The target is the co-chaperone DjlA N-terminal domain-containing protein from Oscillatoriales.

Target sequence: MSISMEEVYKIVGLWFFQDTFGWHLSELPPNETYEALTKAMLICAKGDGVLAPEERDWIIGFSAVRGMQPTLIEEMKKYEATEDLEEVISRTPQAIKAKRAAIYYAIKACSADAEYHKNEQAYVRKMAGLIGVSEEEVTQLEAMYFEEERLREKRVKLLFPEGLPYSS

Starting minibinder: GETRVTVLERLFAAFIDFKSETGGAYASQVYELAGAFADAYEQVDPDDADGLKALVREALDERSEYNPDLLDRARALVA

Predicted structure:
């Protein structure tokens, strides 16, 4: 018997929550929580400027691996990130509880092309203030970002000491 | 006035600029210093900016072989 695509998304999403957060979920979060959180991350990453394709791709990829479904993926590819952040984050209790994650993953998305610029740092802090994430909390999240990058470099060097095993 | 938050923010801003300007060539050194500074941040009271600066200077001195421009940027912020 073949596995449905819906079952595939569940397998991958539940795996990701366990691997990334240590959470043993029996079901994926409600579909609307993906939308609000994905929009919040895109708004935070855009800032006062332009949402870079690499940042959008990173954020969509992060939401997709957690179980965001294809129709919502297509919507997020076209999303202009012009909505009010305070309203977006307030749409569901789950998004409110995940406001620090929205900030954290915006930091990671802005760093996706190995460039997290001073202007993006200032904008992320502005967005955090709008949704009640303190400057101390943002500083702690930035510290965690650097630590995750350090650990990733150590792991990759240990696993692949001769570098990427694929051509380019 | 300065607090542990404002000191660390300035240090992280300098690291972000340095990493970008060098194309990530010294990313390992940036990450190692950031970790040491985050550890120091947790050891001082919120209003103890001078205590954080002292710990940061110690961490920089322990890594005196790191990129000189990176070290100089950080030292200037905790002088």
């Amino acid at each position: 018997m073949s596995i449905s695509m819906e079952e595939v998304y569940k397998i991958v999403g539940l795996w990701f929550f366990q691997d990334t957060f240590g959470w043993h979920l029996s079901e994926l979060p409600p579909n609307e929580t993906y939308e609000a959180l994905t929009k919040a991350m895109l708004i935070c990453a855009k800032g006062d400027g332009v949402l870079a394709p690499e940042e959008r791709d990173w954020i969509i990829g992060f939401s997709a691996v957690r179980g965001m479904q294809p129709t919502l993926i297509e919507e997020m590819k076209k999303y202009e990130a012009t909505e009010d952040l305070e309203e977006v984050i307030s749409r569901t209790p789950q998004a409110i509880k995940a406001k620090r994650a929205a900030i954290y993953y915006a930091i990671k998305a802005c760093s996706a092309d190995a460039e997290y610029h001073k202007n993006e740092q200032a904008y992320v802090r502005k967005m955090a203030g709008l949704i009640g994430v303190s400057e101390e909390e943002v500083t702690q999240l930035e510290a965690m970002y650097f630590e995750e990058e350090r650990l990733r470099e150590k792991r990759v060097k240990l696993l692949f000491p001769e570098g990427l095993p694929y051509s380019s | 006035g300065e607090t542990r938050v404002t000191v660390l923010e300035r240090l992280f801003a300098a690291f972000i600029d340095f990493k970008s300007e060098t194309g990530g060539a010294y990313a390992s050194q940036v990450y190692e210093l950031a970790g040491a500074f985050a550890d120091a941040y947790e050891q001082v009271d919120p209003d103890d900016a001078d205590g954080l600066k002292a710990l940061v200077r110690e961490a920089l001195d322990e890594r005196s072989e790191y990129n000189p421009d990176l070290l100089d940027r950080a030292r200037a912020l905790v002088a």

Every structure and effect described here is a computed prediction, not a measurement.

Trial 1 makes the change F12H in the binder's first helix, where Phe12 rests against target Glu142, Ala143 and Phe146. F12H appears to impair predicted binding. The variant has no reliable placement on the target, but histidine may cover this partly nonpolar patch less well in this design. The starting design remains the template, the best so far, on which each trial builds.

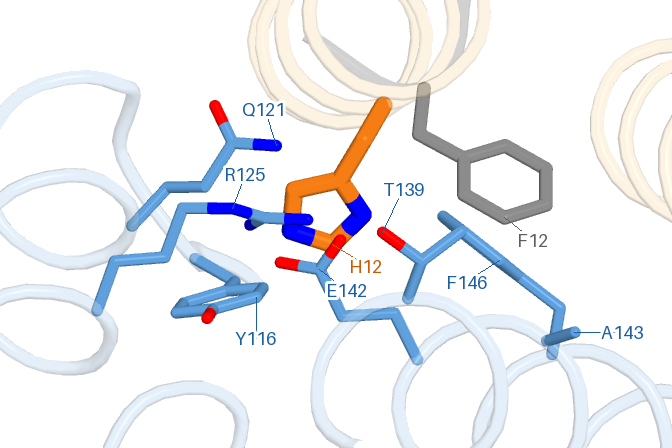
F12H overlaid on the earlier pose near target Glu142, Ala143 and Phe146, with the old side chain gray, the new one orange and target residues blue. In every panel, a dashed line is a polar contact in that particular model; the description keeps to bonds found in a majority of the models.

Trial 2 combines K19S, S20D and Y31R. Binder Lys19 grazes target Ala114, Ser20 grazes target Glu115 and His117, and Tyr31, in the second helix, lies against target Phe146, Glu149 and Arg150. If you make these changes, predicted binding goes down. The new contacts are uncertain. Repulsion from target Glu115 or Arg150 could contribute, as could the lost aromatic ring.

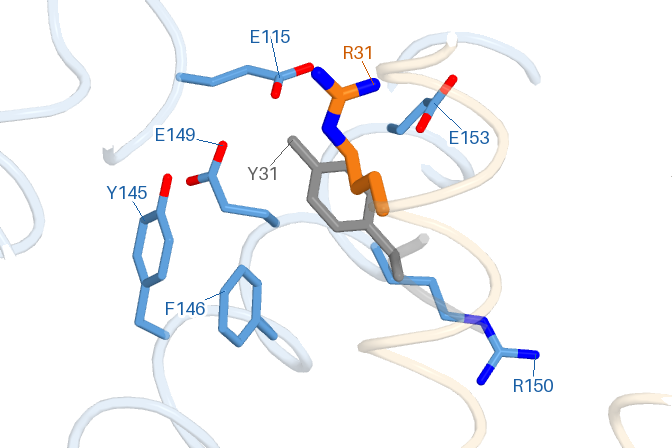
Y31R beside target Phe146, Glu149 and Arg150.

Trial 3 tests E9S in the first helix. Binder Glu9 forms a salt bridge with target Arg125 but also sits near the like charge of target Glu135. E9S yields a binder expected to grip less firmly than the template. No dependable pose emerges; the interface as it stands may need the salt bridge.

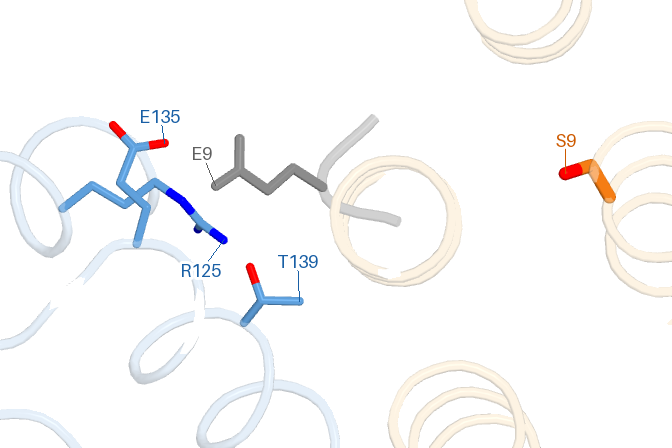
E9S overlaid on the earlier pose, with target Arg125, Glu135 and Thr139.

Trial 4 replaces the same salt-bridging glutamate through E9H. The change appears to weaken modelled binding. The histidine cannot be placed with confidence, but a mostly neutral ring would presumably not replace the attraction to target Arg125.

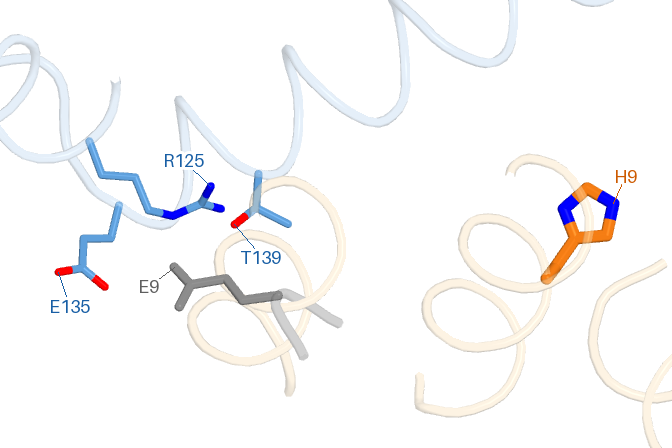
E9H superimposed on the earlier pose near target Arg125 and Glu135.

Trial 5 brings together E9G, F12Y and A34W. Binder Glu9 pairs with target Arg125, while Phe12 and the second helix's Ala34 both touch target Phe146. With these changes, predicted binding drops, and the pose is unresolved. Glycine may loosen the helix as well as removing a charge, or the larger rings may crowd the interface.

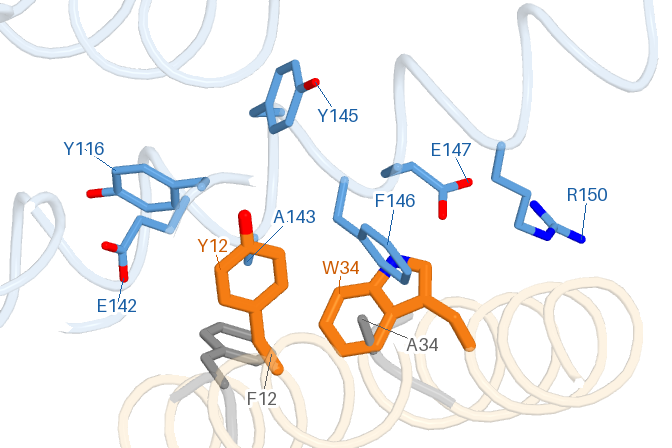
F12Y and A34W around target Glu142, Ala143 and Phe146.

Trial 6 makes V5L, A13S and S20R along the first helix. Binder Val5 contacts target Glu135 and Glu136, Ala13 contacts target Lys118, and Ser20 skims target Glu115 and His117. The resulting binder is predicted to hold less firmly than the template. Without a trustworthy pose, contacts cannot say which change is responsible.

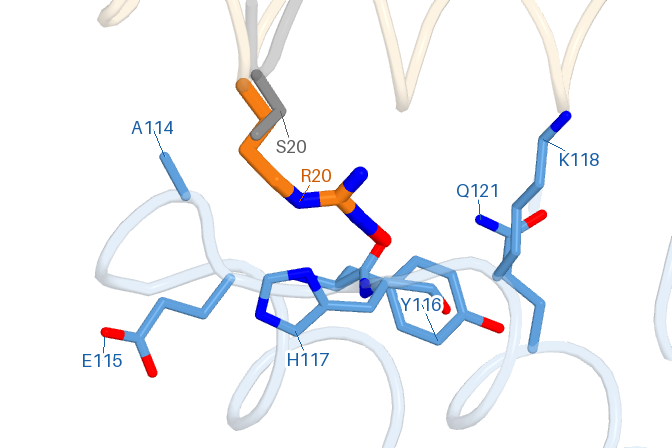
S20R near target Glu115, Tyr116 and His117.

Trial 7 tries V5N, replacing the valine that lies against target Glu135 and Glu136. V5N appears to improve predicted binding. Binder Asn5 keeps the contact with target Glu136 and adds a hydrogen bond to target Thr139. A small amide probably suits this polar, acidic surface better than a hydrocarbon does. This variant becomes the template.

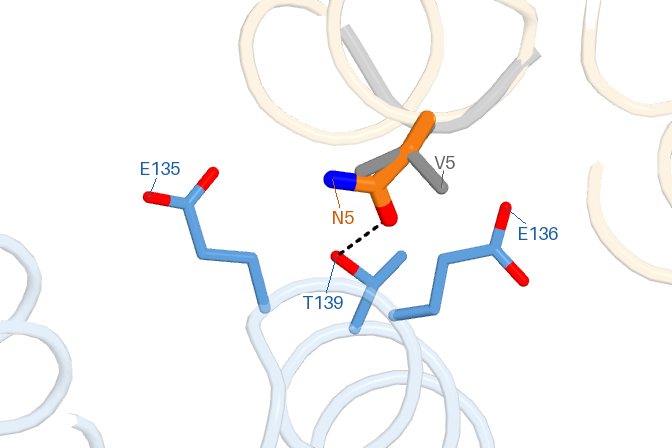
V5N with target Glu135, Glu136 and Thr139.

Trial 8 takes A13S alone, at the alanine touching target Lys118. If you make this change, predicted binding stays about where it was. Binder Ser13 forms a hydrogen bond to target Gln121, which perhaps only repays the lost packing and serine's weaker preference for helices. The template keeps alanine.

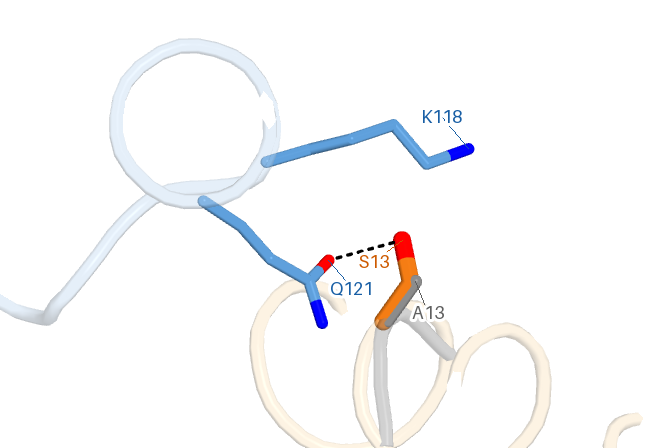
A13S with target Lys118 and Gln121.

Trial 9 combines F12H, A13S and I16F in the first helix. In the template, Phe12 touches target Thr139, Glu142, Ala143 and Phe146, Ala13 touches target Lys118, and Ile16 touches target Tyr116, His117 and Gln121. The trio yields a binder predicted to grip far more firmly, and all three changes enter the template.

Binder His12 retains the old packing and adds a hydrogen bond to target Glu142, while Ser13 bonds to target Gln121. Binder Phe16 reaches target Tyr116, Gln121, Glu142, Tyr145 and Phe146, and binder Val30 now meets Phe146 too. Since neither F12H nor A13S helps alone in earlier trials, the new ring among the target's aromatics may anchor a pose in which those bonds pay off. I16F is not tested alone, however, so the credit belongs to the combination.

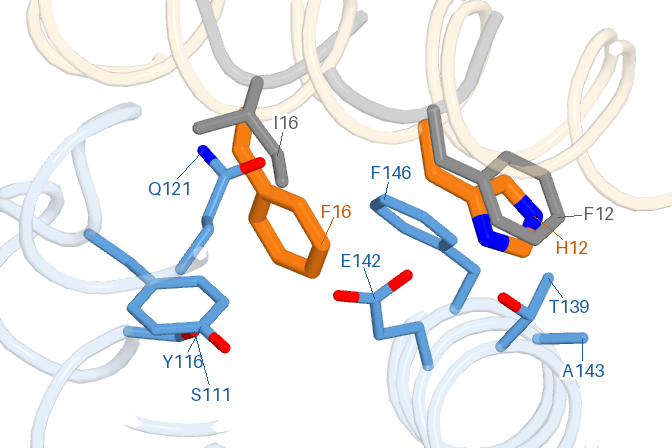
I16F and F12H among target Tyr116, Gln121, Glu142 and Phe146.

Trial 10 tests F15L, at a first-helix residue that only brushes target Phe146. F15L appears to have little effect on predicted binding. Binder Leu15 settles against that ring, but the contact may add little where other binder residues already cover it. The template keeps Phe15.

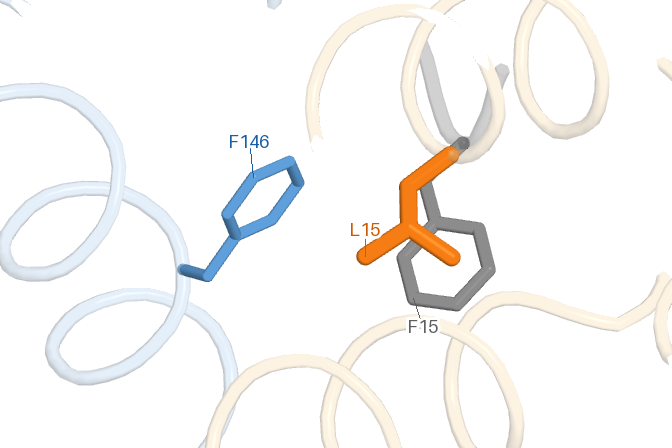
F15L next to target Phe146.

Trial 11 makes E9Q at the glutamate between target Arg125 and Glu135. With this change, computed binding essentially stays put. Binder Gln9 loses the salt bridge and only skims target Glu135 and Thr139. Losing an attraction and a repulsion together may roughly cancel in this template, which is left as it is.

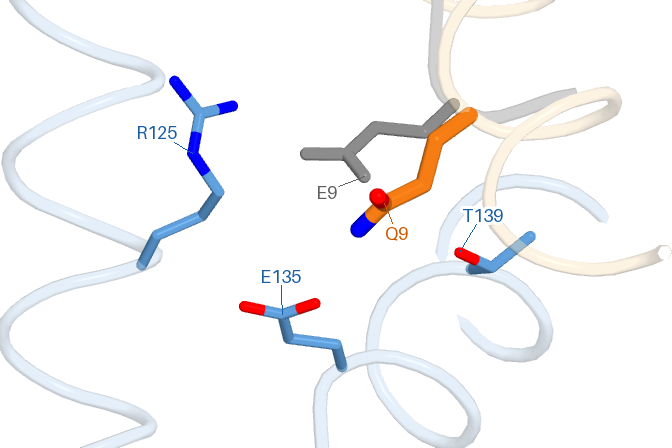
E9Q near target Arg125, Glu135 and Thr139.

Trial 12 combines F16L, V30Y and E32Q. Binder Phe16 sits among target Tyr116, Tyr145 and Phe146; on the second helix, Val30 touches target Phe146 and Glu32 forms a salt bridge with target Arg150. These changes yield a binder expected to grip far less firmly, with no credible pose. Lost aromatic packing, crowding by tyrosine and the missing charge pair are all possible causes.

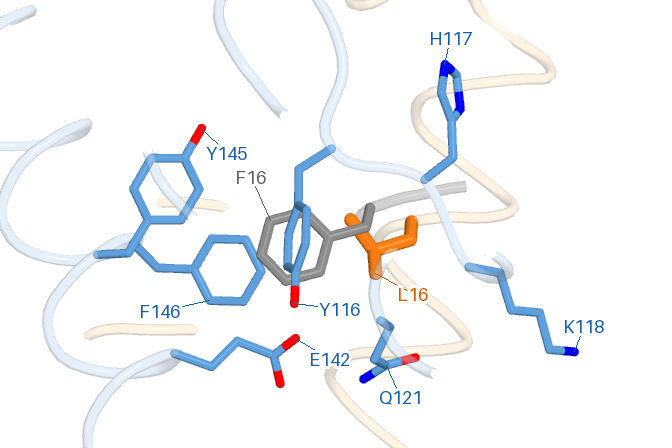
F16L with target Tyr116, Tyr145 and Phe146.

Trial 13 makes E9Q, F16Q and Y31G. Binder Glu9 pairs with target Arg125, Phe16 occupies the target's aromatic patch, and Tyr31 lies along target Phe146, Glu149, Arg150 and Glu153. The set appears to impair predicted binding severely, and the binder shifts. Its Gln16 still meets target Tyr116 and Phe146, but Gln9 and Gly31 make only glancing contacts. Because E9Q alone is about neutral, losing one or both rings is the likelier cause.

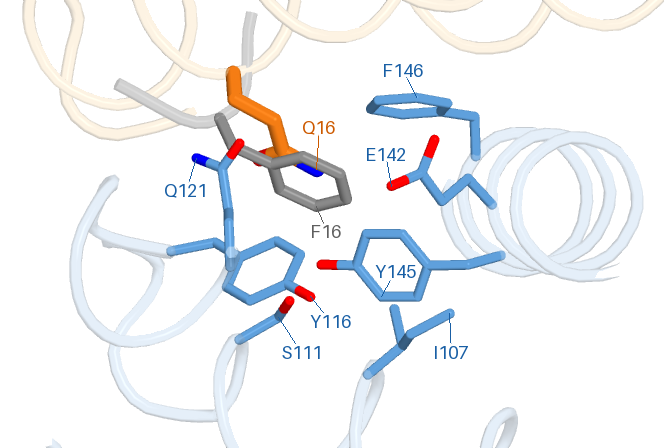
F16Q with target Tyr116, Gln121, Tyr145 and Phe146.

Trial 14 tests L8Y in the first helix, where binder Leu8 leans on target Thr139. If you make L8Y, predicted binding falls steeply. The binder adopts a different pose, with its Tyr8 hydrogen-bonded to the backbone of target Ser90 and lying against target Thr92 and Pro93. The original site probably lacks room for tyrosine, and new contacts elsewhere need not mean a better interface.

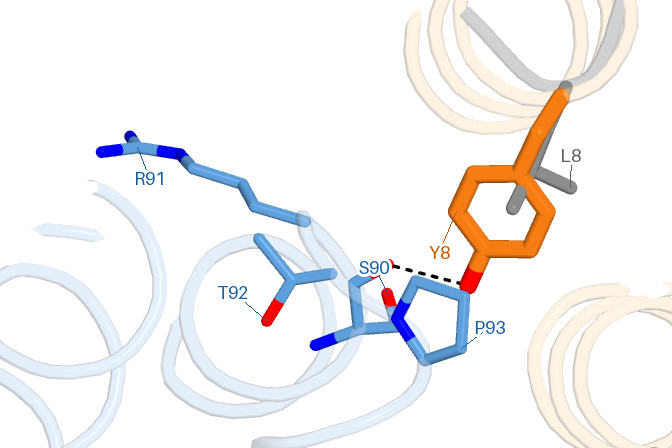
L8Y near target Ser90, Thr92 and Pro93, with the old binder overlaid on the new pose.

Trial 15 returns to E9S, with binder Glu9 still bridging to target Arg125 and close to target Glu135. E9S yields a binder predicted to grip more firmly, and it becomes the template. Binder Ser9 forms a hydrogen bond to target Arg125, and binder Ser20 gains one to the backbone of target Tyr116. Serine plausibly removes the repulsion while keeping a link to the arginine, which glutamine does not manage. The same change hurts in trial 3, suggesting that the salt bridge becomes dispensable once other contacts secure the pose.

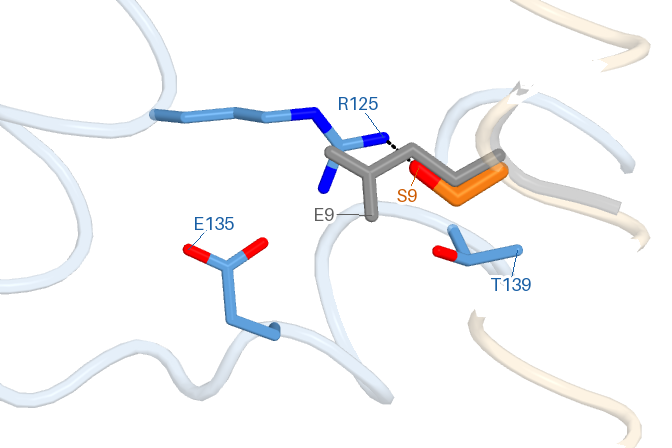
E9S with target Arg125, Glu135 and Thr139.

Trial 16 combines R10E, F15L and N67P. Binder Arg10, in the first helix, and Asn67, in a loop, have no consistent target partner, while Phe15 grazes target Phe146. The changes appear to leave predicted binding much the same and are not kept. Binder Glu10 forms a salt bridge with target Lys118, Leu15 meets target Phe146, and Pro67 gains no partner. However, binder Asp17 loses its own bridge to that lysine, and both hydrogen bonds gained in trial 15 disappear, so gains and losses may balance.

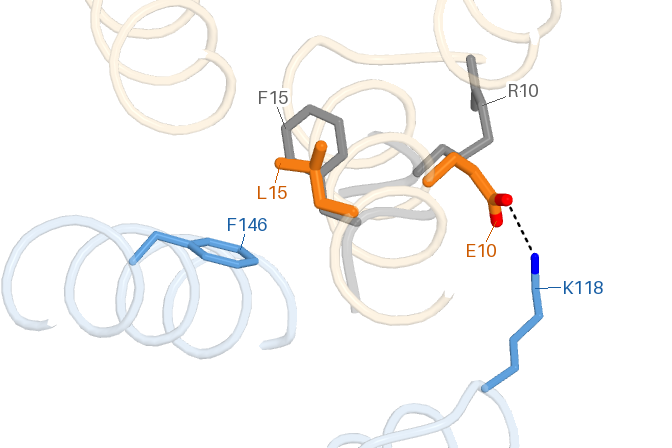
F15L and R10E with target Phe146 and Lys118.

Trial 17 tries E42D in the second helix, where binder Glu42 just reaches target Gln140. If you shorten this side chain, modelled binding holds roughly steady. Binder Asp42 makes no lasting contact, suggesting that this peripheral position contributes little. The template is unchanged.

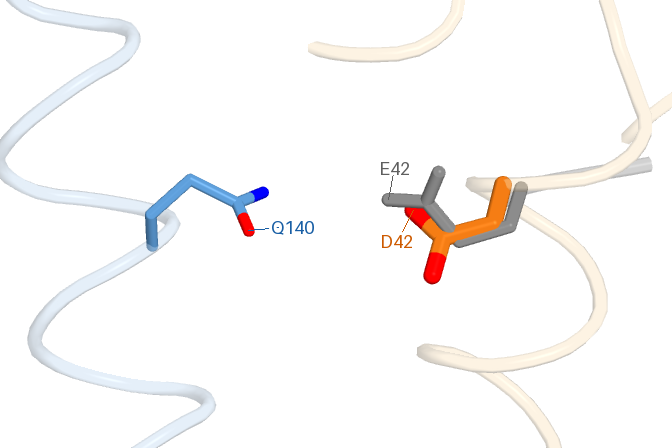
E42D near target Gln140.

Trial 18 tests N5Y. Binder Asn5 rests on target Glu136 and Thr139 and forms a hydrogen bond to the latter. N5Y yields a binder predicted to grip less firmly than the template. Binder Tyr5 touches target Glu135 and Glu136, bonding to Glu135 instead of Thr139. Binder Tyr41 trades its contact with target Gln140 for a hydrogen bond to Glu136, and binder Ser20 loses its bonds to the backbone of target Ala114 and Tyr116. The bulky ring may nudge the helix enough to disturb its far end.

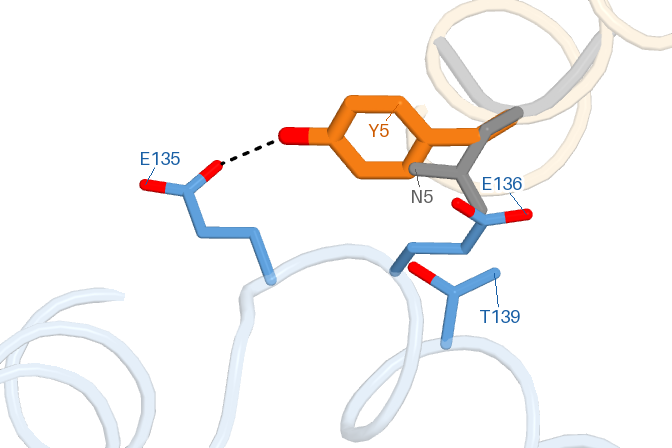
N5Y beside target Glu135, Glu136 and Thr139.

The best design overall comes from trial 15. It carries V5N, E9S, F12H, A13S and I16F, has a confidently modelled interface, and is predicted to bind far better than the start.

Final sequence: GETRNTVLSRLHSAFFDFKSETGGAYASQVYELAGAFADAYEQVDPDDADGLKALVREALDERSEYNPDLLDRARALVA

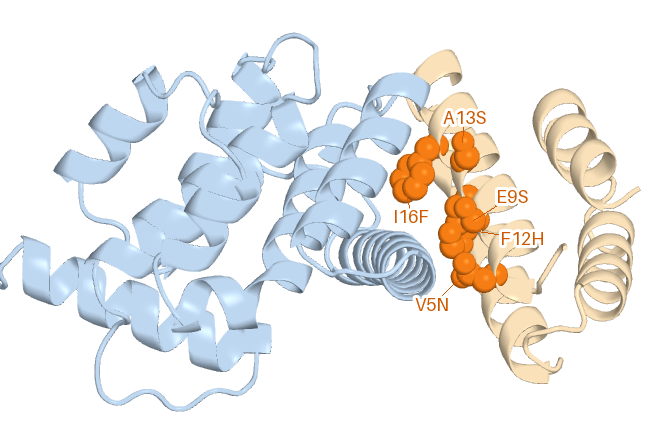
The final complex, with the target pale blue, the binder pale orange and side chains that differ from the start as orange spheres.

For this target, the predictions favor aromatic packing surrounded by compact hydrogen-bonding groups. Binder Phe16 lies among target Tyr116, Tyr145 and Phe146, and binder His12, Val30, Tyr31 and Ala34 also cover that last ring, although the case for Phe16 and Tyr31 rests on combined changes. Along the first helix, the favored binder residues are Asn5 for target Thr139, Ser9 for target Arg125, His12 for target Glu142 and Ser13 for target Gln121. The best design also keeps salt bridges from binder Asp17 and Glu32 to target Lys118 and Arg150, respectively, and hydrogen bonds from binder Lys19 and Ser20 to the target's backbone.

The predictions disfavor bulky tyrosine at binder positions 5 and 8, and combinations that remove the rings at 16 or 31. They also disfavor introducing Ser9 or His12 alone into the starting design: both appear in improved binders only alongside Asn5, Ser13 and Phe16.